Side chain replacements in a minibinder for a MADS-box protein

A phenylalanine jutted from a helix of the target, a MADS-box domain-containing protein from Solanoideae, with hydrophobic neighbors on one side and a run of charged residues on the other. The starting design, a 67-residue minibinder, laid two helices around this ring.

Target sequence: MTSFSKKAQELATLCDVQVGIIIFGSEEMILWPSEPHVKQIVERYFSFPELERMNKLVRNVEYHEKMVEDQKESITKIEQKNEEKKMELLFNEVVKGKNIYELDVGELRGLTKLFALKKAQVEERKKQLHEHNQSIEGSDNNAQEKDDGHPKI

Starting binder: MSFSDLFSPGEFSEAEAFFQKIIKQGKKSGKKLSPELIQVAVEAIDIFTDDEDLAEALIKEIERIFS

A model of the two together, with the target as the first chain:
Amino acid sequence: MTSFSKKAQELATLCDVQVGIIIFGSEEMILWPSEPHVKQIVERYFSFPELERMNKLVRNVEYHEKMVEDQKESITKIEQKNEEKKMELLFNEVVKGKNIYELDVGELRGLTKLFALKKAQVEERKKQLHEHNQSIEGSDNNAQEKDDGHPKI
Amino acid sequence: MSFSDLFSPGEFSEAEAFFQKIIKQGKKSGKKLSPELIQVAVEAIDIFTDDEDLAEALIKEIERIFS
């Protein structure tokens, strides 16, 4: 203990640091130089600029992990858009006369997905047209009253 | 507005043209359409018509001619 304590103190002085040691025995835990001192170091660690630097490092790691996740998602979206464009080009080739019996199962399934997307776009446009027609229907009623005046020419 | 006005320029015409290419090439070759090709043709029909009776009739005609 004394020799160990002396070397620990010498290390703390040489490195300009505070040293607290926790030793896990079979039946007890030993805190050097004392329980209050180790507690003070732990409390300082959690409440001091060193803890804030550590928390910034942890937040930086979390930030980079999220950036990697976001980049993987972006790559997946780009790959999906590239596949959609490939299918649009294939669609146009068939319209121009490409032999349909040369298409493989993957290409056919890709075209099925392309048409499903186009159908979804049609359904969205129908909803917008319905809302537009309701607005036009109100305006048309007003316009029809103005047109009654002069059926000439 | 009509149903055809719901597409971008050429989308309605392109889906019908694609469907007609499938039919024309199938008739010319005399080969059966694979289940996957039939599915693509069905999806094209769903784009260019809302008429369920017409769509069903076209699907039956494909199956009758090419199965």
């Amino acid at each position: 203990m004394t020799s160990f304590s002396k070397k620990a103190q010498e290390l703390a002085t040489l490195c300009d640091v505070q040293v607290g040691i926790i030793i896990f025995g079979s039946e007890e835990m030993i805190l050097w130089p004392s329980e209050p001192h180790v507690k003070q170091i732990v409390e300082r660690y959690f409440s001091f600029p060193e803890l804030e630097r550590m928390n910034k490092l942890v937040r930086n790691v979390e930030y980079h992990e999220k950036m990697v996740e976001d980049q993987k998602e972006s790559i997946t979206k780009i790959e999906q858009k590239n596949e959609e464009k490939k299918m649009e080009l294939l669609f146009n080739e068939v319209v121009k006369g490409k032999n349909i019996y040369e298409l493989d199962v993957g290409e056919l399934r890709g075209l099925t997905k392309l048409f499903a997307l186009k159908k979804a776009q049609v359904e969205e446009r129908k909803k917008q047209l319905h809302e537009h027609n309701q607005s036009i229907e109100g305006s048309d009623n007003n316009a029809q009253e103005k047109d009654d005046g002069h059926p000439k020419i | 507005m009509s149903f055809s006005d719901l597409f971008s320029p050429g989308e309605f015409s392109e889906a019908e043209a694609f469907f007609q290419k499938i039919i024309k090439q199938g008739k010319k070759s005399g080969k059966k359409l694979s289940p996957e090709l039939i599915q693509v043709a069905v999806e094209a029909i769903d784009i260019f018509t809302d008429d369920e009776d017409l769509a069903e009739a076209l699907i039956k005609e494909i199956e009758r001619i090419f199965s």

Every structure here, and every gain, loss or tie, was computed rather than measured.

The ring was target F115, surrounded by F18 from the binder's second helix and V40, E43, A44 and I47 from its third. The binder loop between those helices lay against target Y101. Each variant was made from, and compared with, the best design up to that point, called the parent sequence. Replacements always refer to the binder.

E14R, in the second helix, was computed to be favorable. The glutamate had simply rested against target F91. Arginine kept that contact while adding a salt bridge to target E88 and a hydrogen bond to N92. Those polar partners probably outweighed the nearby positive charge of target K118. This variant became the parent sequence.

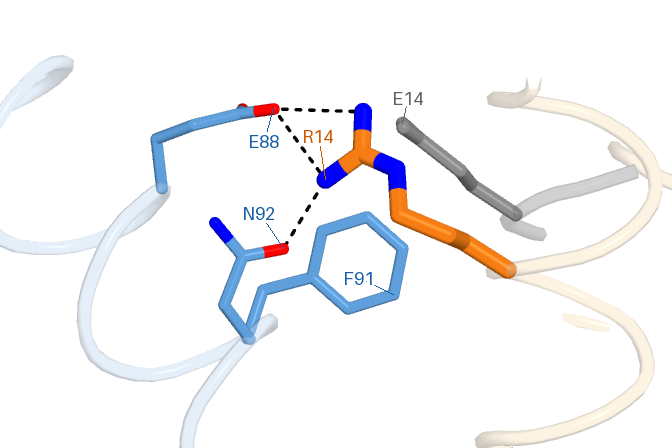
E14R beside target E88, F91 and N92, with the old side chain in gray, the new one in orange and target residues in blue. The close-ups each come from a single predicted structure, whose polar contacts are dashed; only those that persist from model to model count as bonds in the text.

With F12E/K31R/L33F, predicted affinity rose. In the second helix, F12 had touched target I153, whereas glutamate lay against V122 and paired with the positive R125. In the loop, R31 preserved the lysine's contact and backbone hydrogen bond with target Y101, and F33 reached target I100 as well as Y101. The binder shifted, and its M1 and L6 lost contacts. Both charge pairing and broader hydrophobic cover may have helped, but their shares could not be separated. All three replacements were carried forward alongside E14R.

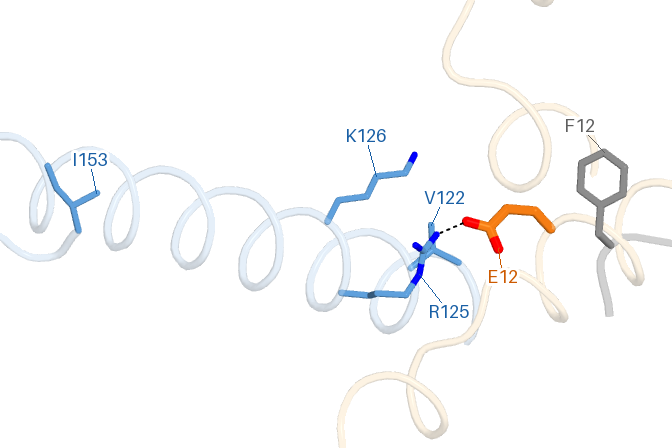
F12E with target V122, R125, K126 and I153.

F7M/R14E/K21R came out far behind in the prediction. M7, in the first helix, found target K118 where phenylalanine had no steady partner, and R21, in the second, added a hydrogen bond to the backbone of target V95. However, position 14 gave up target E88 and N92, and binder E12 lost target V122 and R125 as the pose moved. The lost salt bridges were a plausible cause, and the parent sequence stayed.

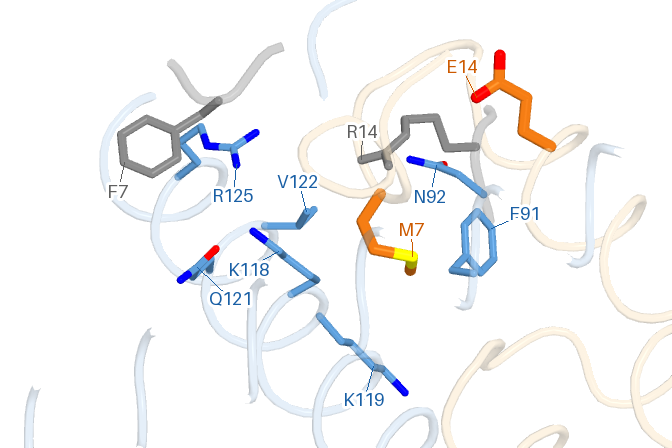
R14E and F7M with target F91, N92, K118, K119, Q121, V122 and R125.

P9D/V40I/A44Q was computed to be strongly unfavorable. P9, in the second helix, had made no lasting contact, while V40 and A44 both met target F115. The variant could not be placed reliably on the target, so crowding around that ring was only a guess.

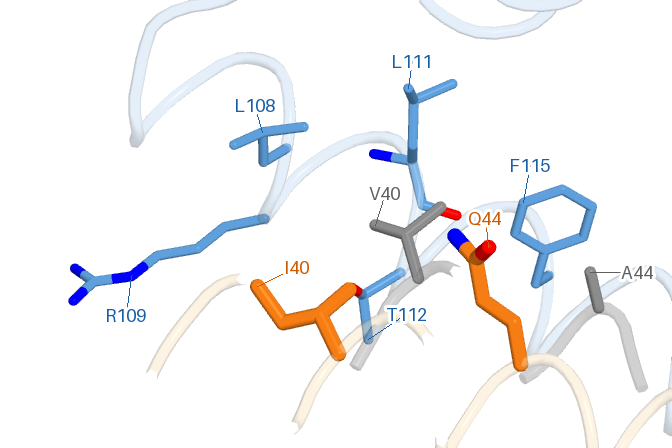
V40I and A44Q laid onto the parent's pose, with target L108, R109, L111, T112 and F115.

For V40I alone, predicted affinity fell sharply. Valine had fitted among target L108, L111 and F115. Isoleucine lost L111, and the repositioned binder lost both its E12 contacts and the backbone hydrogen bond between its D46 and target K119. Isoleucine is just one carbon larger and is also hydrophobic, which suggested a site with very little spare room.

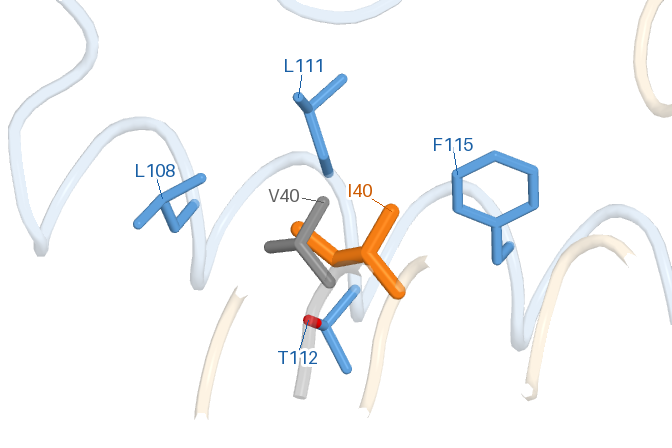
V40I among target L108, L111, T112 and F115.

A44Q by itself also finished far behind in the prediction. Alanine's methyl group had sat against target F115, and with glutamine no dependable binding arrangement emerged. A longer side chain probably could not fit where the helix came so close to the ring. Either this replacement or V40I was thus enough for a large predicted loss.

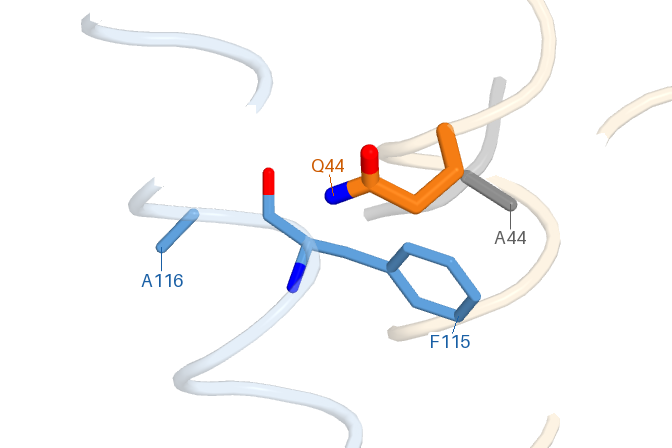
A44Q near target F115 and A116.

P9D/F18Y/K21R lowered predicted affinity. D9 only grazed target R125, and R21 again bonded to the backbone of target V95. F18 had nestled among target F91, V94, V95, L111 and F115, and tyrosine kept all but L111. Its hydroxyl may have suited that oily patch poorly, though this variant did not isolate the effect.

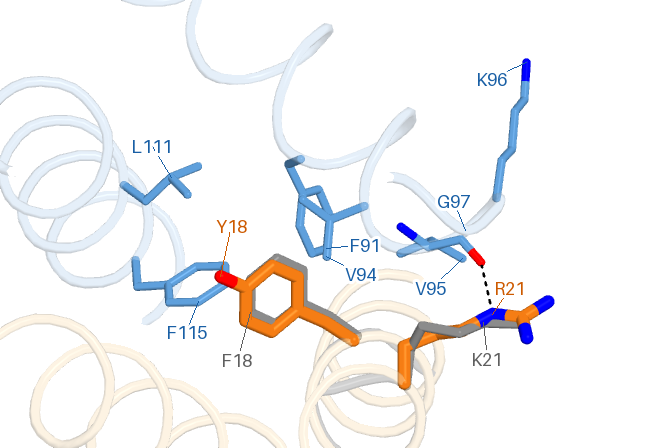
F18Y and K21R with target F91, V94, V95, K96, G97, L111 and F115.

With Q25L/A44M/D50S, predicted affinity fell steeply. In the parent sequence, Q25 in the second helix had hydrogen-bonded to the backbone of target K98 and I100, and D50, just past the third helix, had paired with target K126. Leucine's side chain cannot make those hydrogen bonds, serine carries no charge, and methionine again added bulk at the position facing target F115. Any of these could have mattered, but there was no reliable model of the complex to inspect.

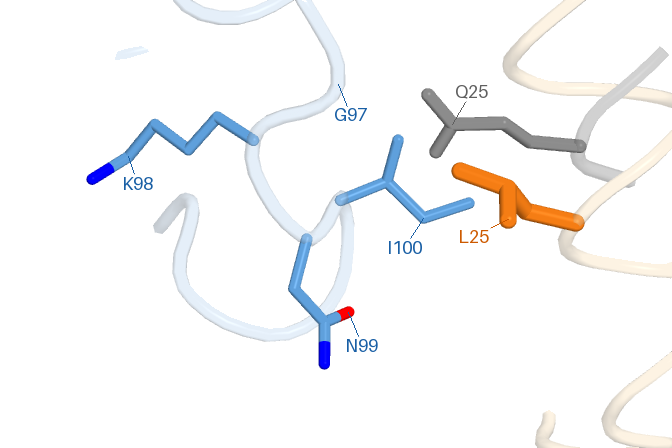
Q25L with target G97, K98, N99 and I100.

K21R on its own was computed to be unfavorable. Lysine had lain along target V95, but arginine met G97 instead, in a shifted pose and without the backbone hydrogen bond seen in the combinations. Keeping the positive charge was apparently not enough, perhaps because the slimmer lysine fitted this edge better.

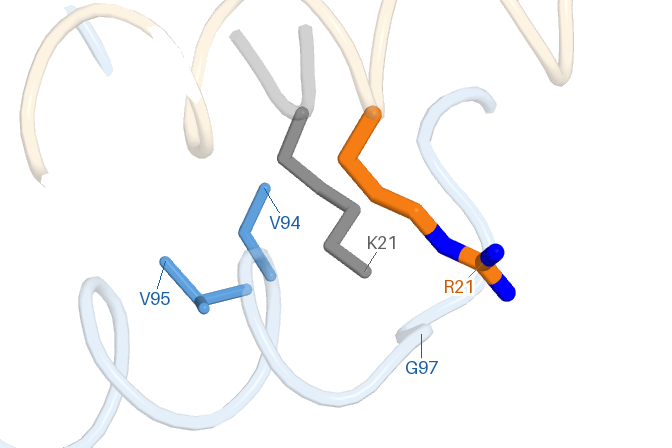
K21R beside target V94, V95 and G97.

A17L, in the second helix, came out behind in the prediction. Alanine had hardly reached target V95, and leucine made full contact. The binder moved, gaining contacts along its third helix but breaking the salt bridges from its E12 to target R125 and its R14 to target E88. The extra packing seemed not to repay those losses.

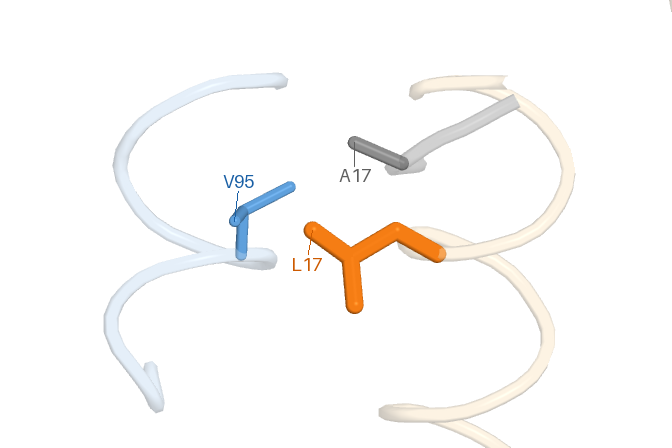
A17L next to target V95.

With I47M, in the third helix, predicted affinity fell. Isoleucine had touched target F115 and K119, while methionine touched T112, F115 and A116. In the altered pose, binder V40 left target F115 and binder E12 lost its partners. The branched isoleucine may have held the helix in register better than a flexible chain could.

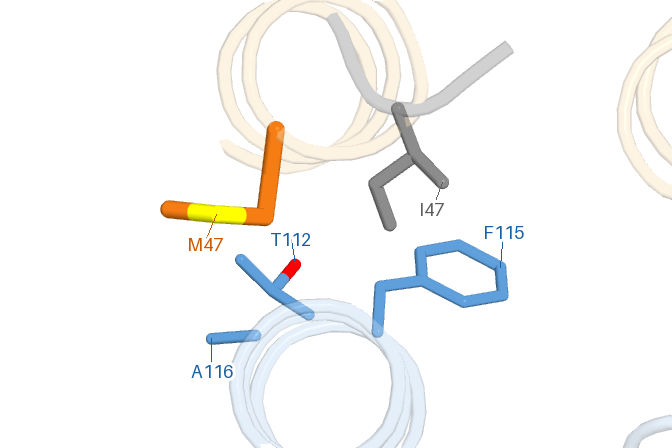
I47M with target T112, F115 and A116, the old binder laid onto the new pose.

A15M, in the second helix, was computed to be about neutral. Alanine had only brushed target F91 and F115, whereas methionine settled against both and against K118. Binder D46 lost its backbone hydrogen bond to target K119. There appeared to be room for a larger residue but no net benefit, and the replacement was not kept.

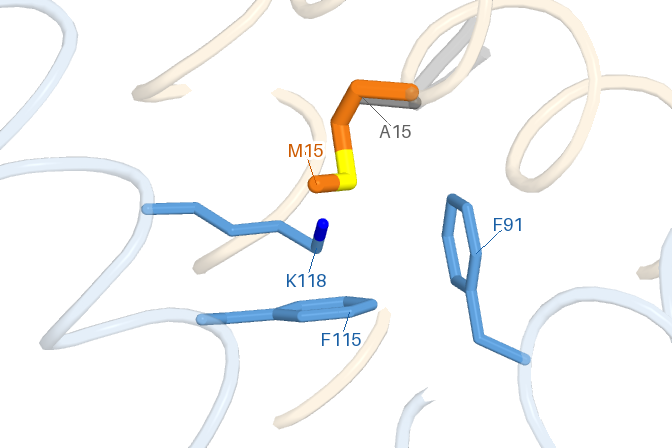
A15M with target F91, F115 and K118.

S8Q, in the loop before the second helix, was unfavorable in the prediction. Neither serine nor glutamine consistently reached the target. Elsewhere, binder D46 lost its hydrogen bond to target K119, and binder D50 no longer sat near the like-charged target E123. These changes did not clearly explain the result.

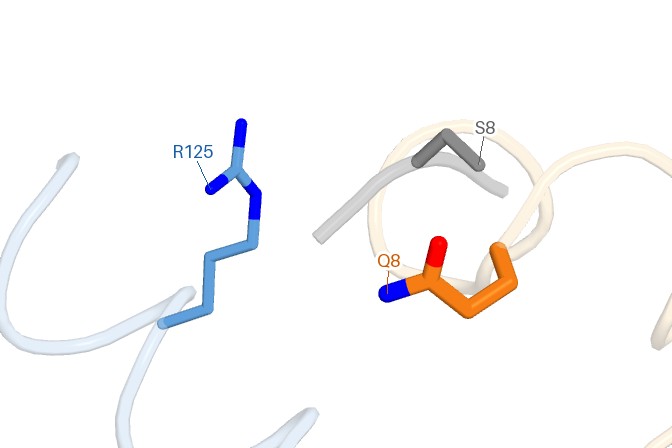
S8Q with target R125.

R14L/V40L/I47A brought a large fall in predicted affinity. L14 lacked arginine's polar links and scarcely met target F91. L40 exchanged target L111 and F115 for V105 and R109, and A47 touched target A116 in place of F115 and K119. The pose changed, bringing binder F3 onto the target while binder E11 and E12 lost their salt bridges. Both the charge pairing and the cover over target F115 were disturbed, and no single replacement could be blamed.

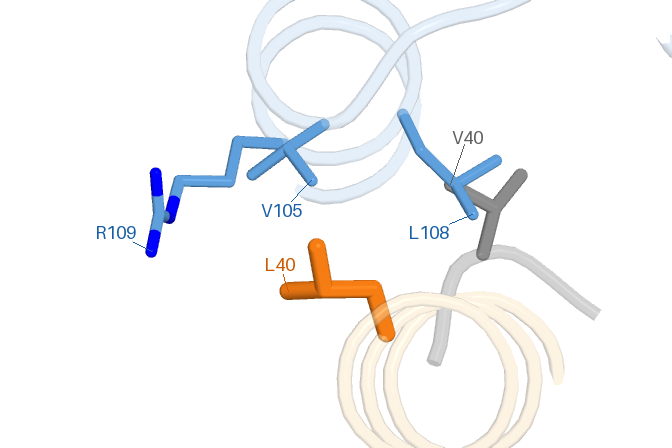
V40L with target V105, L108 and R109, the old binder laid onto the new pose.

D46W, in the third helix, left predicted affinity about level. The backbone hydrogen bond to target K119 survived, and binder D50 was no longer close to target E123. A bond made through the backbone needs no particular side chain, which may explain why so different a residue was tolerated. The parent sequence was retained.

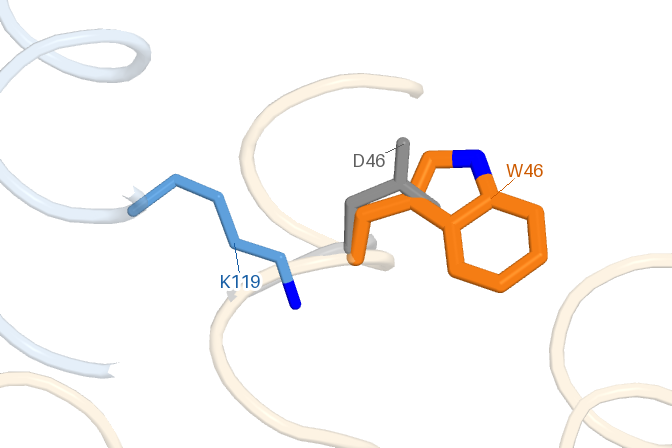
D46W beside target K119.

R14E alone was computed to be strongly unfavorable. Arginine had engaged target E88, F91 and N92, but glutamate held on to none of them. The binder shifted, gaining contacts through its F7 and S29 while its E11 and E12 lost their salt bridges to target K118 and R125. This reversal supported the idea that arginine's link to target E88 helped anchor the second helix.

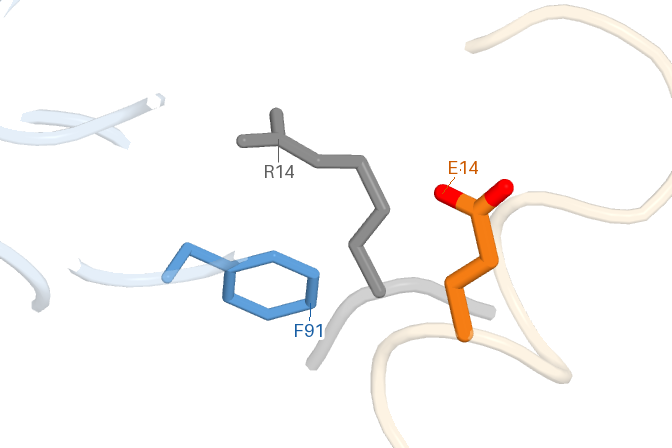
R14E with target F91, the old binder laid onto the new pose.

R31W, in the loop between the second and third helices, came out far behind in the prediction. Arginine had lain against target Y101 and made a backbone hydrogen bond to it, and with tryptophan the binder's placement became uncertain. The bulky ring may have disturbed a loop that accommodated flexible lysine or arginine, although the lost charge could also have contributed.

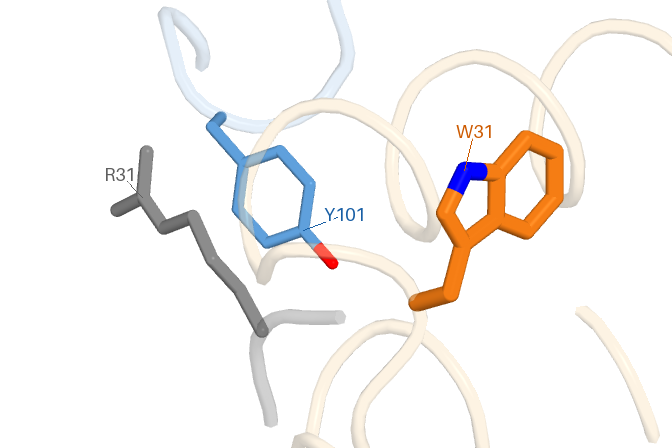
R31W laid onto the parent's pose, with target Y101.

The best design overall was the second variant, which carried F12E/E14R/K31R/L33F and came out far ahead of the starting binder in the prediction.

Final binder: MSFSDLFSPGEESRAEAFFQKIIKQGKKSGRKFSPELIQVAVEAIDIFTDDEDLAEALIKEIERIFS

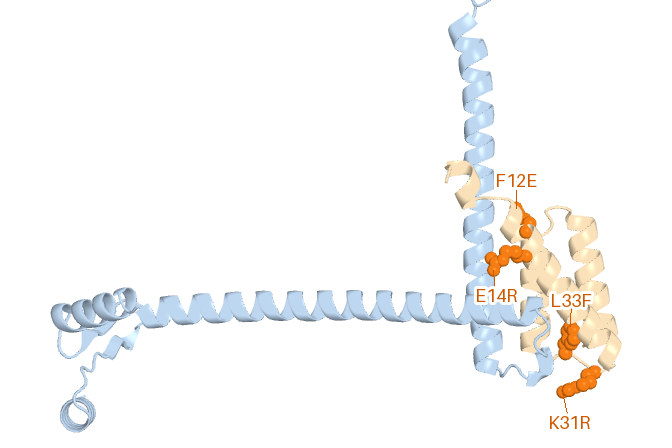
The whole final complex, with the target in pale blue, the binder in pale orange and the side chains that differ from the start as orange spheres.

The predictions favored a closely fitted hydrophobic center, with binder F18, V40, A44 and I47 around target F115. That meant a nonpolar ring at 18, valine at 40, a very small residue at 44 and a branched one at 47. Beside this center, binder I22, F33 and L37 covered target I100, binder Q25 bonded to the target's backbone, and a long, flexible, positive residue at 31 lay against target Y101.

Around the rim they favored complementary charges, most clearly arginine at binder position 14 facing target E88. The best design also paired binder E11, E12, E36 and D50 with target K118, R125, R109 and K126, respectively. The changes to avoid were extra bulk at binder positions 17, 40 and 44, methionine at 47, tryptophan at 31, arginine at 21, glutamine at 8 and loss of the arginine at 14. Larger residues at 15 and 46 were tolerated but brought no predicted gain.